# Nanobody substitutions at an interface with an ASCH domain-containing protein

The target is an ASCH domain-containing protein.

Target sequence: MERPKLGLIVREPYASLIVDGRKVWEIRRRKTRHRGPLGIVSGGRLIGQADLVGVEGPFSVEELLAHQEKHLAEEAFLRAYAKDEPLYAWVLENAFRYEKPLHVPRRPGRVMFVDLSEVRW

Starting nanobody, numbered sequentially rather than by an antibody scheme: QLQLVESGGGLVQPGGSLRLSCEASGFIFSDSIIYWYRQAPGKQRELVAFIFSSGFTNYADSVKGRFTISRDNAKNTVYLQMNSLRPEDTAIYYCAKLWVRGSGFGIYWGKGTPVTVSS

All structures and binding outcomes described here are computed, and none is measured.

## CDR3 and its CDR1 and CDR2 neighbors

Candidate 1 carries R101->E in CDR3, where the arginine lies near the similarly charged target R11. The substitution is predicted to be harmless but no improvement, and it is not kept. E101 makes no lasting contact with the target, which suggests that the apparent repulsion matters little.

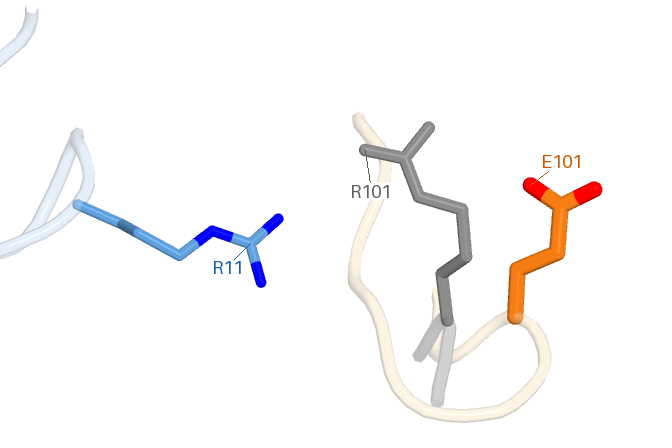
R101->E near target R11, with the old side chain in gray, the new one in orange and target residues in blue. Throughout, dashed lines are the polar contacts of just the one model drawn; some don't hold up in repeat predictions, and the text doesn't count them.

Candidate 2 combines F52->E + G104->Y. In CDR2, F52 rests against target Q68 and L72, while G104 in CDR3 only grazes target R11 and F77. This is a far poorer predicted binder than the starting design. The model cannot place it reliably on the target. A glutamate near target E69 or a bulky ring at 104 could be responsible, but the effects cannot be separated.

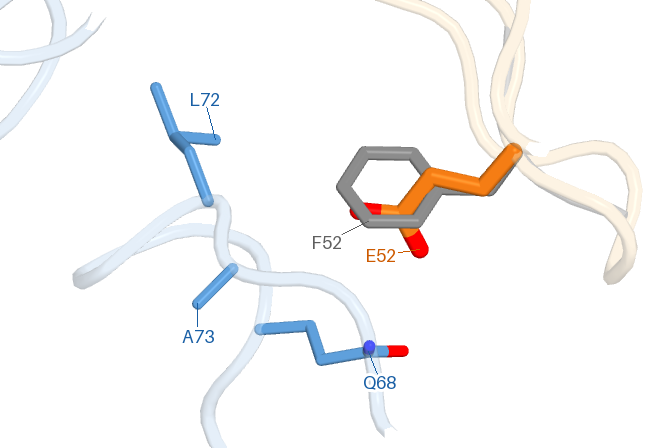
F52->E overlaid on the earlier pose, with target Q68, L72 and A73.

Candidate 3 makes G102->A + S103->A in CDR3, where the original residues brush target A80 and F77, respectively. The pair is computed to be unfavorable relative to the start. Its binding geometry is uncertain, and the loss of such light contacts would hardly explain the result. The loop may need the flexibility of glycine or the polarity of serine.

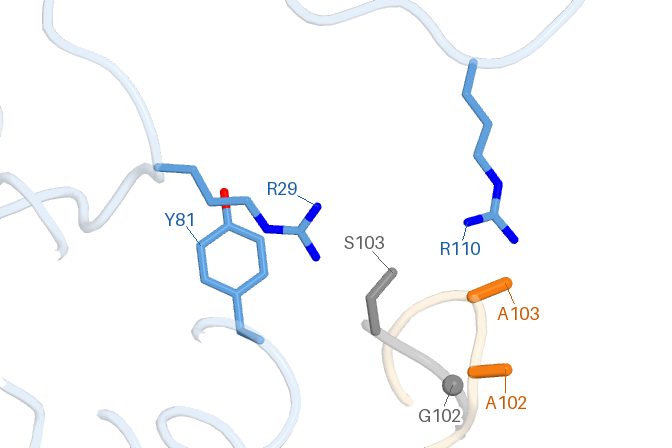
G102->A + S103->A overlaid on the earlier pose, with target R29, Y81 and R110.

Candidate 4 carries I33->K + V100->M. I33 in CDR1 lies against target E74 and shares a backbone hydrogen bond with it, and V100 in CDR3 contacts the helical target residues A76 and F77. By the model, this variant is much less likely to bind than the start. No dependable pose emerges. Both substitutions replace compact, branched side chains with longer ones, which may fit poorly.

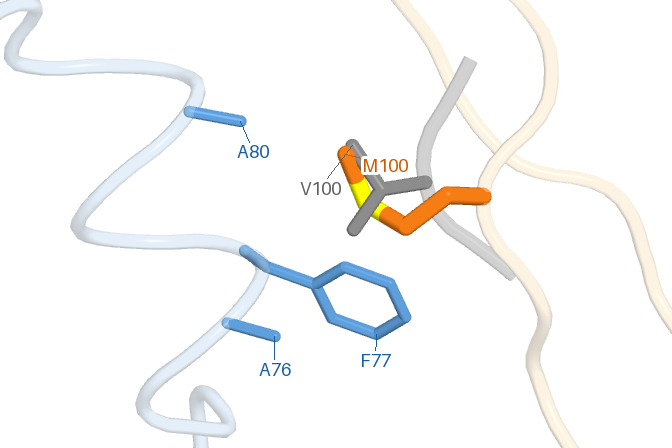
V100->M beside target A76, F77 and A80.

Candidate 5 pairs N58->F + L98->Y. N58 in CDR2 touches and hydrogen-bonds to target R22, and L98 in CDR3 sits on target P13. The combination is predicted to be very harmful, so the start remains the best design so far. The new contacts cannot be assigned with confidence, although either aromatic ring might crowd its site.

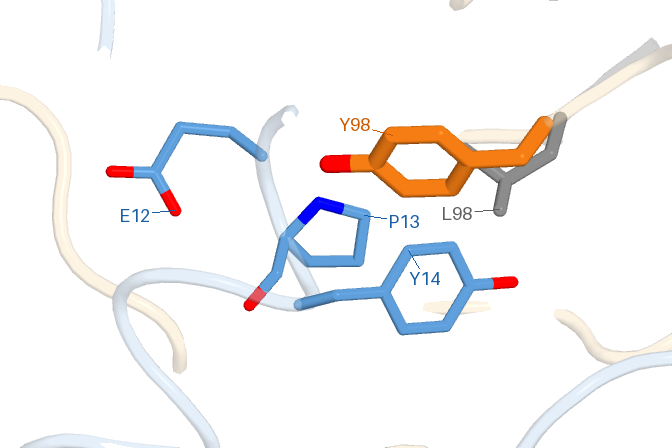
L98->Y beside target E12, P13 and Y14.

Candidate 6 makes N58->G + Y59->P in CDR2, replacing the asparagine bonded to target R22 and a tyrosine that only skims that arginine. The result is computed to be neutral, and the pair is not carried forward. G58 scarcely reaches target R22, whose backbone hydrogen bond with framework L47 gives way to one with P59. Binder Y35 and L98 gain contacts with target P13 and Y14, respectively, so gains may offset losses.

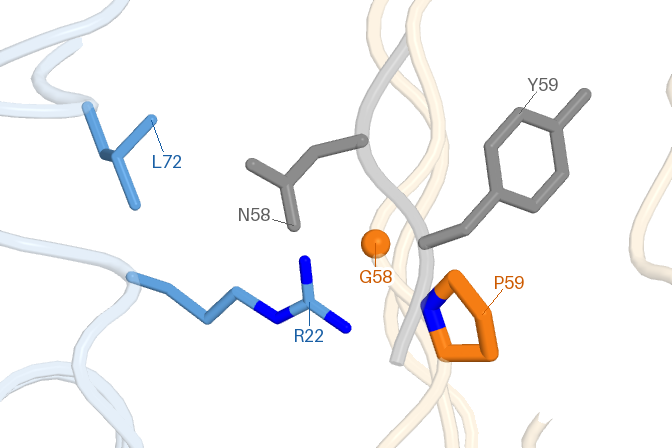
N58->G + Y59->P with target R22 and L72.

## CDR3 against target R11, P13, Y14 and F77

Candidate 7 introduces G104->N at the glycine that lightly touches target R11 and F77. It is a better predicted binder than the start and becomes the best design so far. N104 itself only brushes target R11. Binder L98 gains contact with target E74, while I33 loses its backbone hydrogen bond and V100 leaves target A76. These contacts do not clearly explain the gain, which may reflect a change in loop shape.

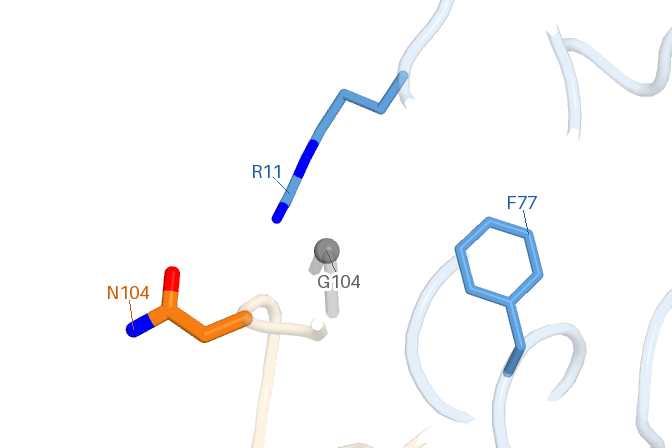
G104->N with target R11 and F77.

Candidate 8 adds L98->I + F105->Y. L98 contacts target P13 and E74, while F105 lies against target R11, Y14 and F77 and has a backbone hydrogen bond with that arginine. The pair is computed to be favorable and is retained. I98 now meets target P13 and Y14, and Y105 preserves the contacts of the phenylalanine. Elsewhere, binder I33 reaches target Q68 and L72, and binder D31 approaches the likewise negative target E75. Binder L47 and F50 leave target L17, and L47 loses its bond to target R22. Better nonpolar packing may underlie the gain, but neither substitution can be credited alone.

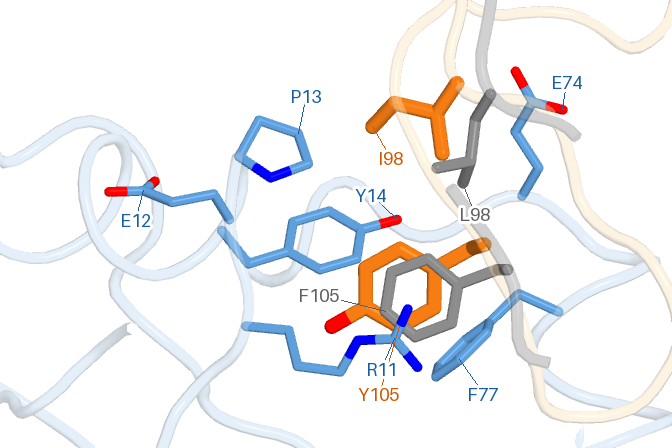
L98->I + F105->Y with target R11, E12, P13, Y14, E74 and F77.

Candidate 9 makes V100->F at the valine resting on target F77. Compared with candidate 8, it is much less likely to bind, by the model. F100 contacts target E74 and F77, but the nanobody shifts, recovering contacts with target L17 while I33 loses target Q68 and L72. The ring is probably too large for the previous arrangement.

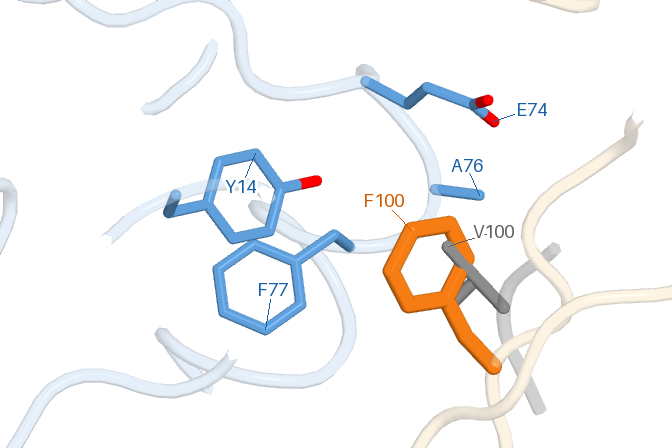
V100->F with target Y14, E74, A76 and F77.

## CDR2 and nearby positions around target R22, Q68 and E69

Candidate 10 carries S53->H in CDR2, where the serine makes marginal contact with target Q68. The substitution is predicted to be harmful. H53 finds no stable partner, and binder D31 is no longer close to target E75. The contacts offer little explanation, though a small side chain may suit this loop better.

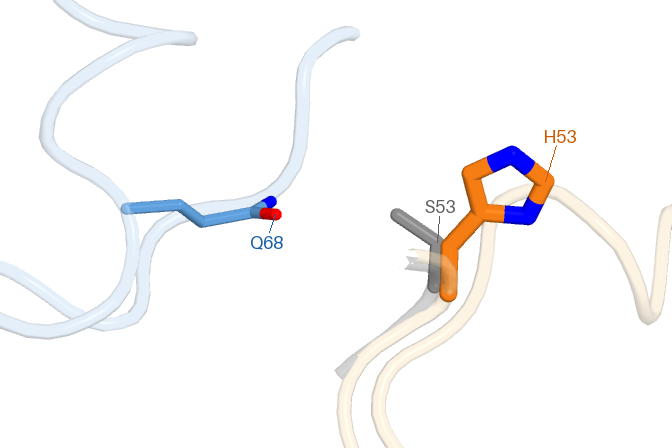
S53->H near target Q68.

Candidate 11 combines Y35->M + F52->Q. Y35 in CDR1 grazes target L17 and L72, and F52 covers target Q68, E69 and L72. A far poorer predicted binder than candidate 8 results. With no trustworthy pose, the cause is unclear: removing either ring could disturb packing against the target or within the nanobody.

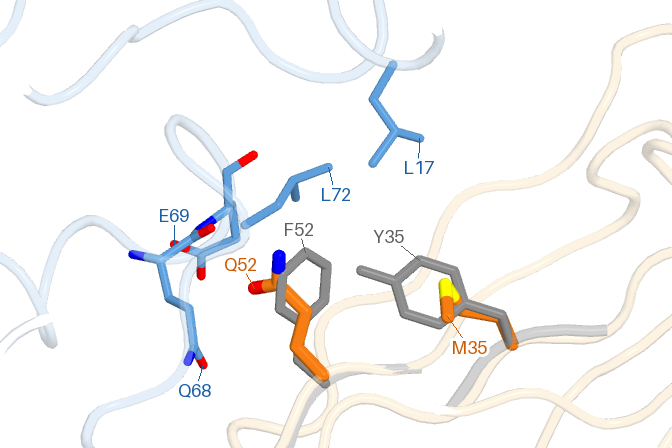
Y35->M + F52->Q overlaid on the earlier pose, with target L17, Q68, E69 and L72.

Candidate 12 carries N58->D + I98->L. N58 hydrogen-bonds to target R22, and I98 contacts target P13 and Y14. The pair is computed to be strongly unfavorable. Although D58 forms a salt bridge with target R22, L98 keeps only target P13, and binder I33 loses target Q68 and L72. The lost packing may outweigh the new charge pair, though either substitution could be at fault.

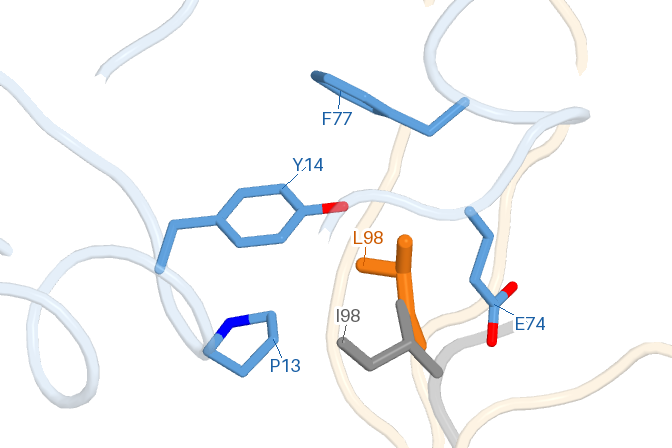
I98->L with target P13, Y14, E74 and F77.

Candidate 13 makes F56->H + N58->W in CDR2, where F56 leans on target E69 and N58 bonds to target R22. These changes are predicted to be very harmful, leaving candidate 8 as the best design so far. H56 has no persistent contact, and W58 lies against target R22 without the hydrogen bond. That arginine also loses its contact with binder F50 and its backbone bond with binder Y59, suggesting that the large indole may displace its other partners.

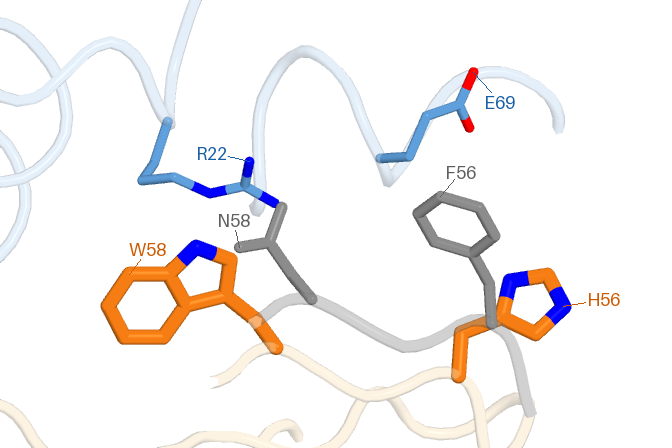
F56->H + N58->W with target R22 and E69.

Candidate 14 introduces F56->T alone, replacing the ring that lies on target E69. The substitution is predicted to be helpful and is carried forward. T56 keeps the contact and adds a hydrogen bond to the glutamate. A small hydroxyl-bearing side chain probably suits this charged helix surface better than a phenyl ring.

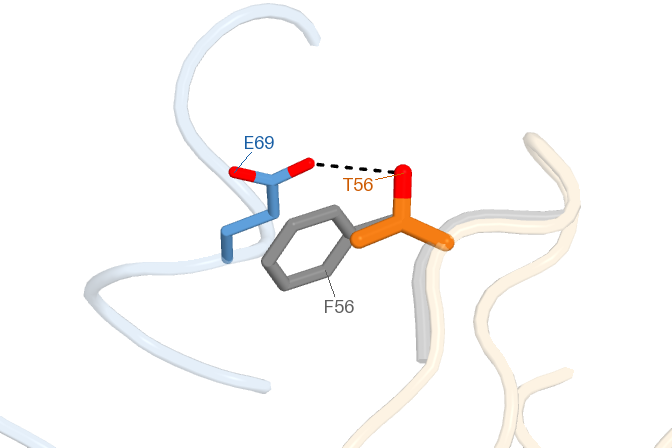
F56->T beside target E69.

## CDR1 and CDR2 along target Q68 to E75

Candidate 15 carries I33->Y. At this stage the isoleucine contacts target Q68, L72 and E74, and again has its backbone hydrogen bond with that glutamate. Against candidate 14, the change is computed to be highly unfavorable. Y33 hydrogen-bonds to target Q68 and still touches target E74, but loses target L72 and the backbone bond as the nanobody moves. Binder Y35 and Y37 gain hydrogen bonds to target E74 and E12, while binder F50 and F52 lose target R22 and Q68, respectively. The larger ring seems to force a pose whose new bonds do not repay the lost fit.

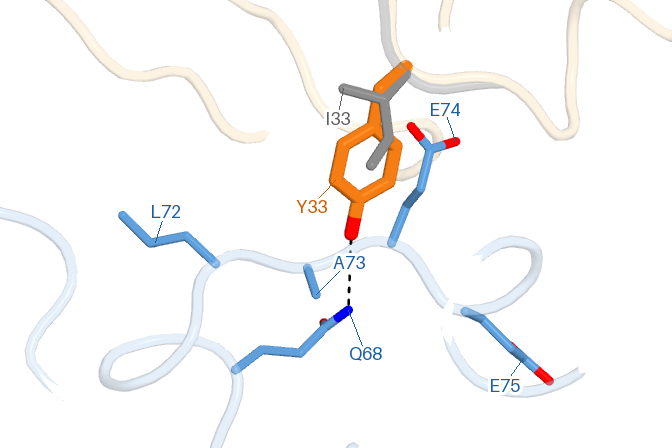
I33->Y with the earlier binder overlaid on the new pose, showing target Q68, L72, A73, E74 and E75.

Candidate 16 combines D31->K + F52->T. D31 in CDR1 sits near the negative charge of target E75, and F52 contacts target Q68, E69 and L72. By the model, this variant is more likely to bind than candidate 14, and both substitutions are kept. K31 only skims target E74 and E75, while T52 retains target Q68 and E69. Binder S53 gains a hydrogen bond to target Q68, and binder F50 moves from target R22 to E69. Binder L47 replaces Y59 in the backbone bond to target R22, and T56 loses its hydrogen bond. Relief of charge repulsion and a closer CDR2 fit are both plausible reasons, but neither is isolated.

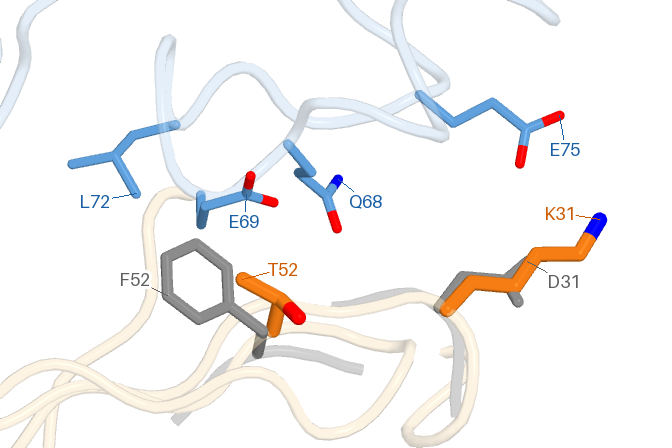
D31->K + F52->T with target Q68, E69, L72 and E75.

## The whole interface

Candidate 16 is the best design overall and a far better predicted binder than the start, with a confidently modelled interface. It carries D31->K + F52->T + F56->T + L98->I + G104->N + F105->Y.

Final sequence: QLQLVESGGGLVQPGGSLRLSCEASGFIFSKSIIYWYRQAPGKQRELVAFITSSGTTNYADSVKGRFTISRDNAKNTVYLQMNSLRPEDTAIYYCAKIWVRGSNYGIYWGKGTPVTVSS

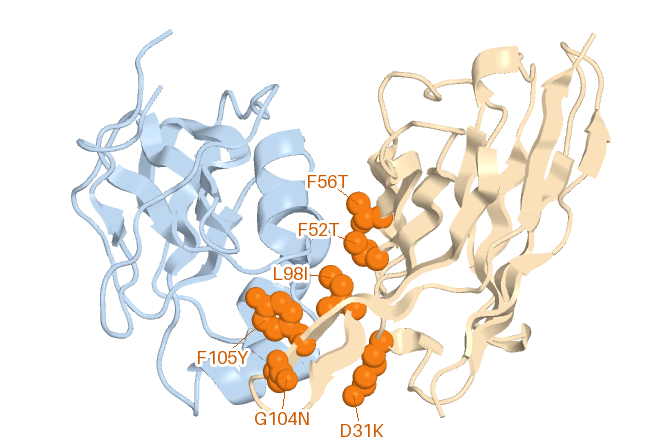
The final complex, with the target in pale blue, the binder in pale orange and side chains that differ from the start as orange spheres.

The predictions favor compact, branched nonpolar side chains at three binder positions: I33 against target Q68, L72 and E74, I98 against target P13 and Y14, and V100 against target E74, A76 and F77. Beside them, an aromatic residue at 105 spans target R11, P13, Y14 and F77. Binder F50 adds packing on target E69 and L72, as does binder I107 on target P13.

Around these contacts, the model prefers small polar residues. Binder T52, S53 and T56 meet target Q68 and E69, while binder N58 and N104 hydrogen-bond to target R22 and R11, respectively. Positive charge appears to suit target E74 and E75, with binder K97 forming a salt bridge to the former and binder K31 nearby.

The predictions argue against aromatic rings at binder positions 33 and 100, histidine at 53, and the double alanine at 102 and 103. Large rings at 58, 98 and 104, and glutamate or glutamine at 52, also occur in poorer predicted binders, though only alongside other substitutions. Overall, the model favors preserving the packing around I33 and I98 over gaining a hydrogen bond or salt bridge at its expense.